User: The target is a bacterial nucleotidyltransferase: MKKYENYVSALNSLRKAPEQDLGNDFIQSGIIDKFGLQFELGWKLFKALLAYEGDPVSASGSPRDVLKTAFQYYDFMDESLWLRMLRDRNDSAHIYDEERARRLVDAIIADYIPEFERANQGLVARYGEALND

The starting binder is a nanobody: EVQVVESGGGLVQPGGSLRLSCAASGFTISSSHIMFGWYRQAPGNQHERVAIIYKNDRADYPDSVKGRFTISRDNAKNTGYLQMNSLKSEDTAVYYCAAIFTKRGAADYWGQGTQVTVSS

Where do they meet?

Reply: The site is largely helical, centred on target Phe71, Gln72 and Tyr73, with loop residues Asp55 and Asp75 alongside and Arg126 from another helix. Numbering is sequential along each chain, not an antibody scheme. All structures and binding effects here are predicted; none is measured.

User: The first round is p.Phe36Leu in CDR1, where the phenylalanine has no steady target contact. Would that be considered an affinity-maturing edit?

Reply: Yes, it matures predicted affinity, and Leu36 enters the parent sequence, the best design so far. Leucine makes no steady contact either, so contacts don't explain the gain.

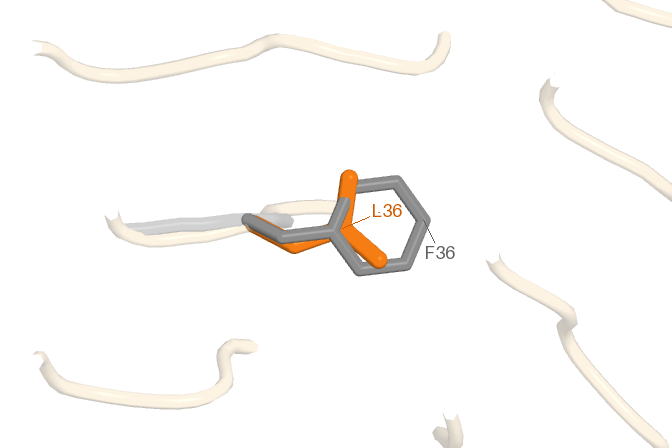
The p.Phe36Leu edit, with the old side chain gray and the new one orange; target residues, blue in close-ups, are too distant to appear. Only one of the repeated predictions is pictured each time, with dashes for its possible hydrogen bonds; some don't hold up in repeat predictions, and the text doesn't count them.

User: Binder Lys55 in CDR2 lies against target Phe71 and Gln72, hydrogen-bonds to both, and forms a salt bridge with Asp75. Is p.Lys55Trp a gain or a loss for binding?

Reply: Seemingly a large loss, by prediction, so Lys55 stays. The variant cannot be placed reliably on the target. A bulky, neutral ring probably fits poorly where a flexible, charged chain lies.

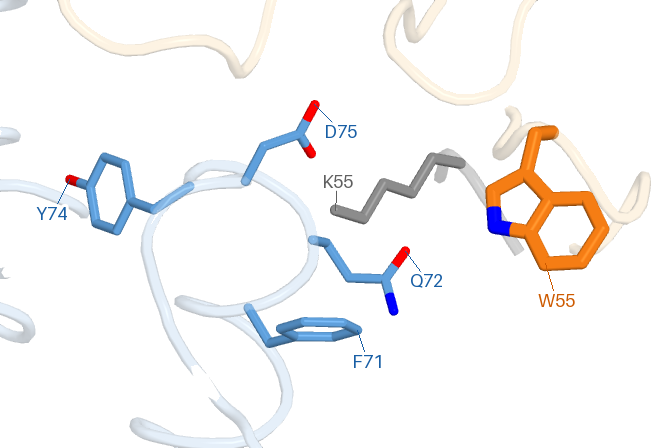
The p.Lys55Trp variant overlaid on the parent's pose, with target Phe71, Gln72, Tyr74 and Asp75.

User: Binder Ala106 in CDR3 only grazes target Arg126. Where does p.Ala106Gly land relative to the parent sequence?

Reply: Far above it in predicted binding, and Gly106 is carried forward. Contact with Arg126 remains marginal, so the benefit may come from the loop, since glycine permits backbone shapes that other residues resist.

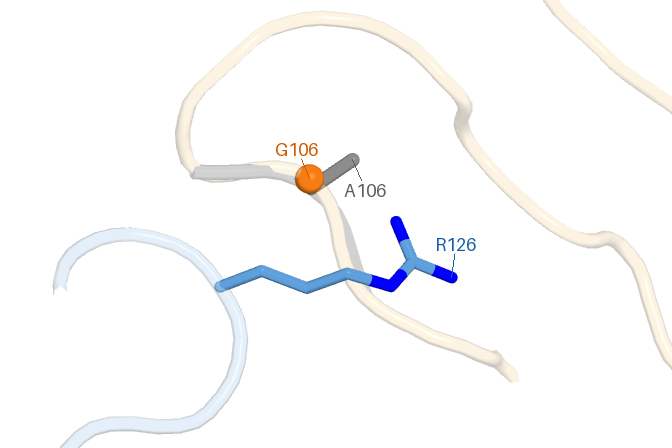
The p.Ala106Gly edit beside target Arg126.

User: Binder Thr102 in CDR3 rests on target Tyr73 and hydrogen-bonds to Asp75, both backbone to backbone and through its side chain. Does p.Thr102Met impair binding?

Reply: Yes, predicted binding is severely impaired, and the edit is dropped. No dependable bound arrangement emerges. Methionine lacks the hydroxyl, and its length may keep the two backbones apart.

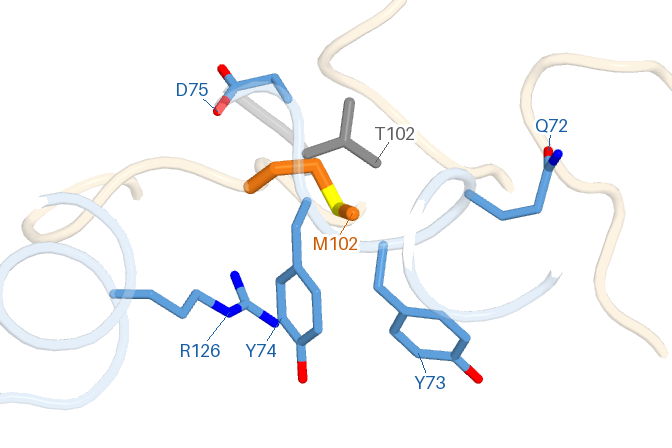
The p.Thr102Met edit near target Tyr73, Tyr74 and Asp75.

User: Binder Gly106 just brushes target Arg126. Tighter or looser binding after p.Gly106Asn?

Reply: Much looser, as modelled, so glycine remains. Asparagine touches Arg126 just as lightly. Its poor showing, like alanine's, suggests that this loop prefers no side chain here.

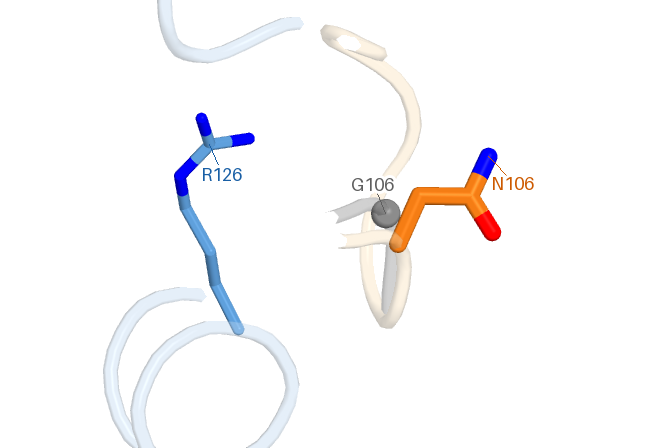
The p.Gly106Asn edit beside target Arg126.

User: Next, p.Lys55Arg replaces the binder lysine that engages target Phe71, Gln72 and Asp75. Would this count as affinity maturation?

Reply: No, predicted affinity stays about flat, and the parent sequence keeps lysine. Arginine retains the hydrogen bonds to Phe71 and Gln72, adds one to the Gln72 backbone, and lies against Phe71 and Asp75. These contacts may offset the salt bridge, which is no longer seen.

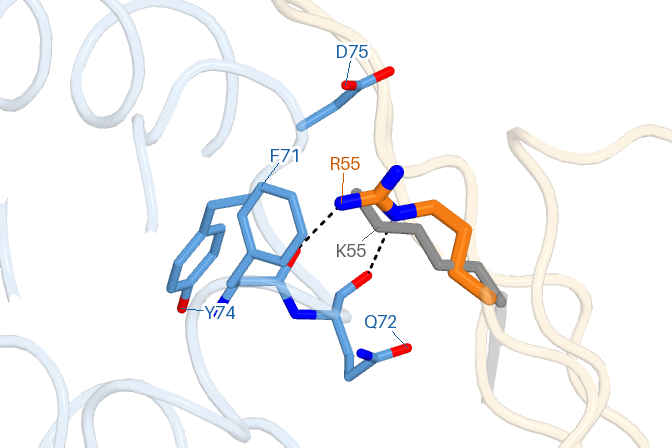
The p.Lys55Arg edit among target Phe71, Gln72, Tyr74 and Asp75.

User: Binder Met35 in CDR1 nestles against target Gln72 and Tyr73. In your view, is p.Met35Tyr a gain or a loss?

Reply: A large predicted loss, so Met35 is kept. The modelling finds no convincing complex. Flexible methionine probably moulds to this surface in a way that a rigid, wider ring cannot.

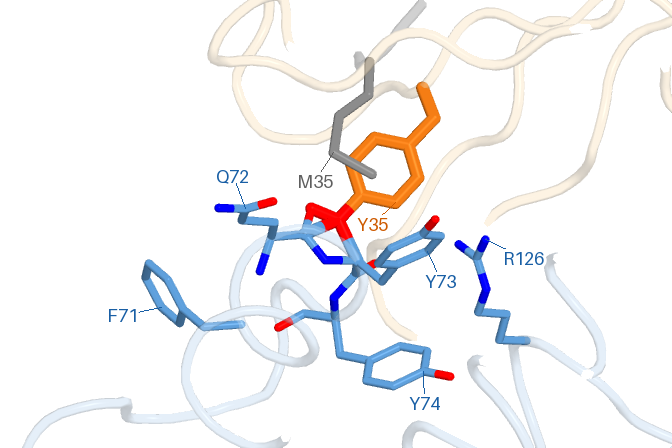
The p.Met35Tyr edit near target Phe71, Gln72, Tyr73 and Tyr74.

User: Back to binder Thr102, which sits on target Tyr73 and bonds to Asp75. Where does p.Thr102Pro land against the parent sequence?

Reply: Far below it in the predictions, so threonine stays. The variant's placement is uncertain. Proline has neither a hydroxyl nor a backbone NH, and the missing hydroxyl is a plausible weakness shared with methionine.

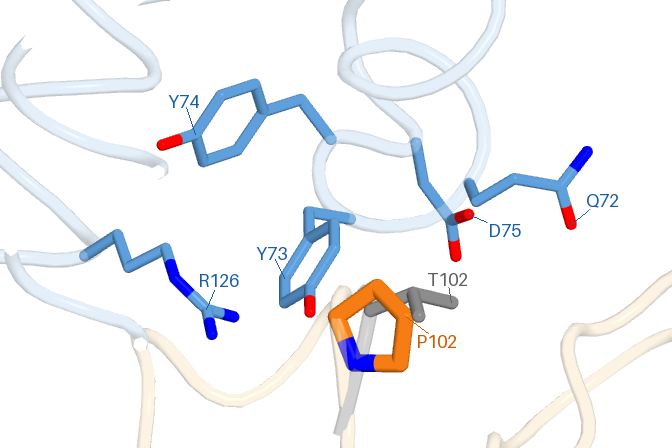
The p.Thr102Pro edit near target Tyr73, Tyr74 and Asp75.

User: Binder Tyr54 in CDR2 hydrogen-bonds to target Asp55 and leans on Thr69 and Gln72. Does p.Tyr54Lys impair binding?

Reply: Yes, computed binding is badly impaired, and the edit is set aside. No trustworthy pose results. Lysine could in principle pair with Asp55, but it probably cannot replace the ring's broad packing surface.

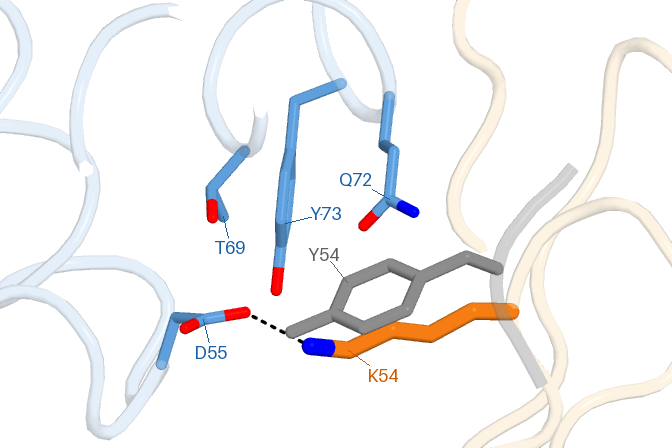
The p.Tyr54Lys edit with target Asp55, Thr69, Gln72 and Tyr73.

User: The same tyrosine, spanning target Asp55, Thr69 and Gln72, is replaced in p.Tyr54Arg. Tighter or looser?

Reply: Far looser by prediction, leaving Tyr54 in place. Again the binder finds no well-defined position. Both basic replacements suggest that charge is no substitute for an aromatic ring holding a hydroxyl toward Asp55.

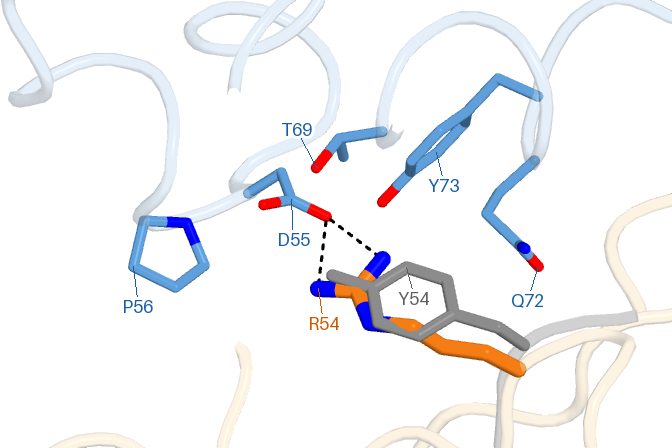
The p.Tyr54Arg edit with target Asp55, Pro56, Thr69, Gln72 and Tyr73.

User: Binder Ala59 in CDR2 makes no lasting contact with the target. Would p.Ala59Ile be considered affinity-maturing?

Reply: Yes, computed affinity improves, and Ile59 joins the parent sequence. It has no lasting target contact either. The larger side chain might brace CDR2, but the contacts offer no explanation.

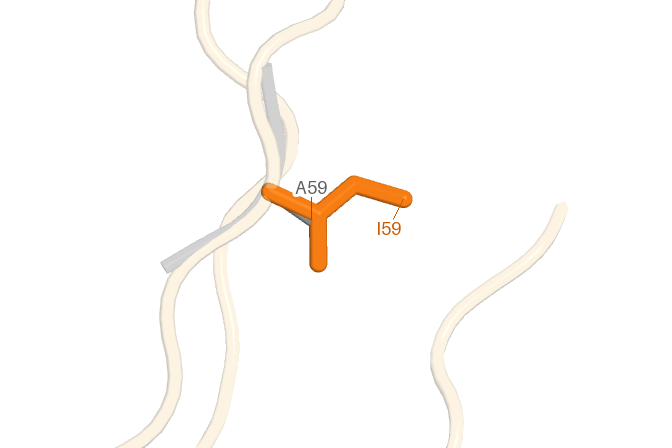
The p.Ala59Ile edit, with no target residue near enough to draw.

User: With Ile59 present, this round repeats p.Lys55Trp. The lysine still contacts target Phe71, Gln72 and Asp75. Is it a gain or a loss?

Reply: Again a large predicted loss, and lysine is retained. There is still no credible bound pose, so the likely mismatch in size and charge seems to persist.

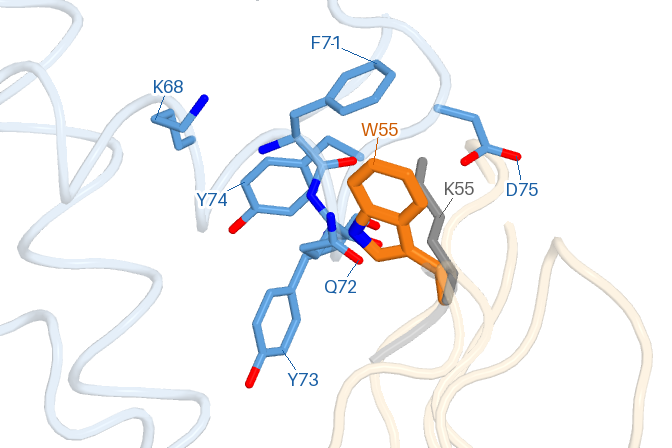
The p.Lys55Trp variant overlaid on the parent's pose, near target Lys68, Phe71, Gln72 and Asp75.

User: Binder Gly106 still skims target Arg126. Where does p.Gly106Ile land relative to the parent sequence?

Reply: Far below it, as computed, so Gly106 stays. Isoleucine holds no steady target contact. Elsewhere, binder Arg104 gains packing against target Ala125, while binder Arg49 loses its hydrogen bond to target Tyr73. A branched side chain may reshape CDR3 and shift the binder, consistent with glycine also beating alanine and asparagine.

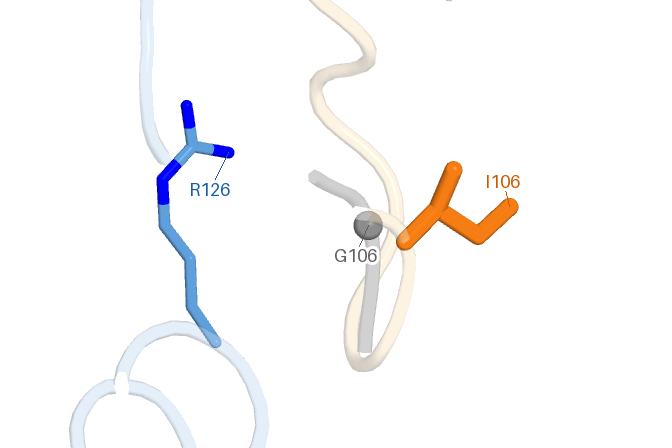
The p.Gly106Ile edit beside target Arg126.

User: Binder Lys55 holds target Phe71 and Gln72 and pairs its charge with Asp75. Does p.Lys55Gln impair binding?

Reply: Yes, modelled binding drops sharply, and the edit is not kept. Glutamine hydrogen-bonds to Asp75 and its backbone still bonds to Gln72, but the salt bridge, the packing and the bond to Phe71 disappear. Since only arginine matches lysine, length and positive charge together probably matter.

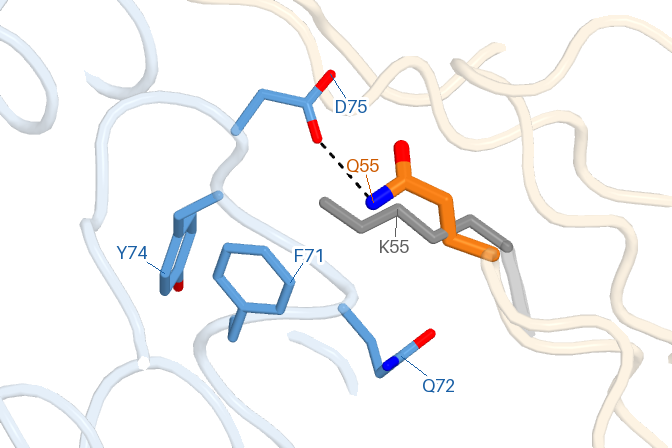
The p.Lys55Gln edit among target Phe71, Gln72, Tyr74 and Asp75.

User: Binder Phe101 in CDR3 hydrogen-bonds through its backbone to target Arg126. Tighter or looser after p.Phe101Ile?

Reply: Neither, really, according to the prediction, so Phe101 stays. Isoleucine makes the same backbone bond, which likely explains why the exchange matters little.

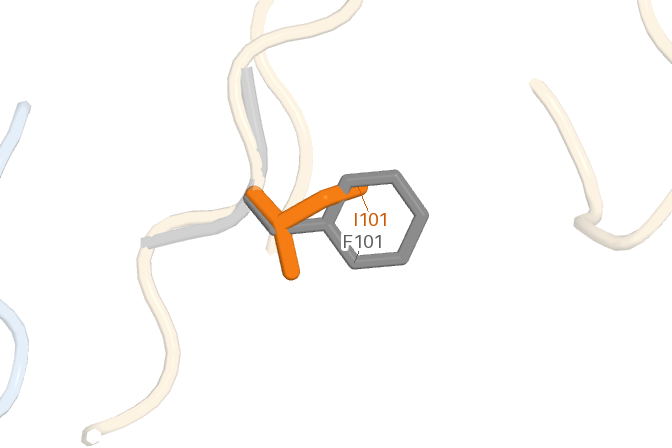
The p.Phe101Ile edit, with no target residue drawn.

User: Which design comes out best overall?

Reply: The one carrying p.Phe36Leu/p.Ala59Ile/p.Ala106Gly, which has a confidently modelled interface and ranks far above the start in predicted binding. Its sequence is: EVQVVESGGGLVQPGGSLRLSCAASGFTISSSHIMLGWYRQAPGNQHERVAIIYKNDRIDYPDSVKGRFTISRDNAKNTGYLQMNSLKSEDTAVYYCAAIFTKRGGADYWGQGTQVTVSS

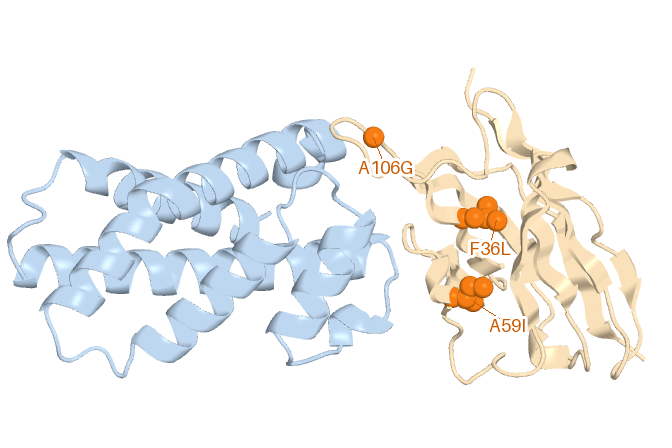
The whole final complex, with the target pale blue, the binder pale orange and side chains that differ from the start as orange spheres.

User: What does this target want from a binder?

Reply: The predictions favor close packing around target Phe71, Gln72 and Tyr73, with polar partners for Asp55 and Asp75. On the binder, that means flexible Met35, aromatic Tyr54 with its hydroxyl, a long positive lysine or arginine at 55, and small, hydroxyl-bearing Thr102.

Other modelled contacts go untested by edits: binder His33 with target Asp75, framework Arg49 with target Asp55, Pro56 and Tyr73, Asn56 with target Gln72, Ile100 with target Tyr73, and Asp108 with target Arg126. Asp108 also lies near the like charge of target Glu53.

Where the binder makes little or no contact, the predictions favor glycine at 106 most strongly, then leucine at 36 and isoleucine at 59, while 101 accepts phenylalanine or isoleucine. They disfavor the bulky rings tried at 35 and 55, glutamine at 55, basic residues at 54, methionine or proline at 102, and every side chain tried at 106.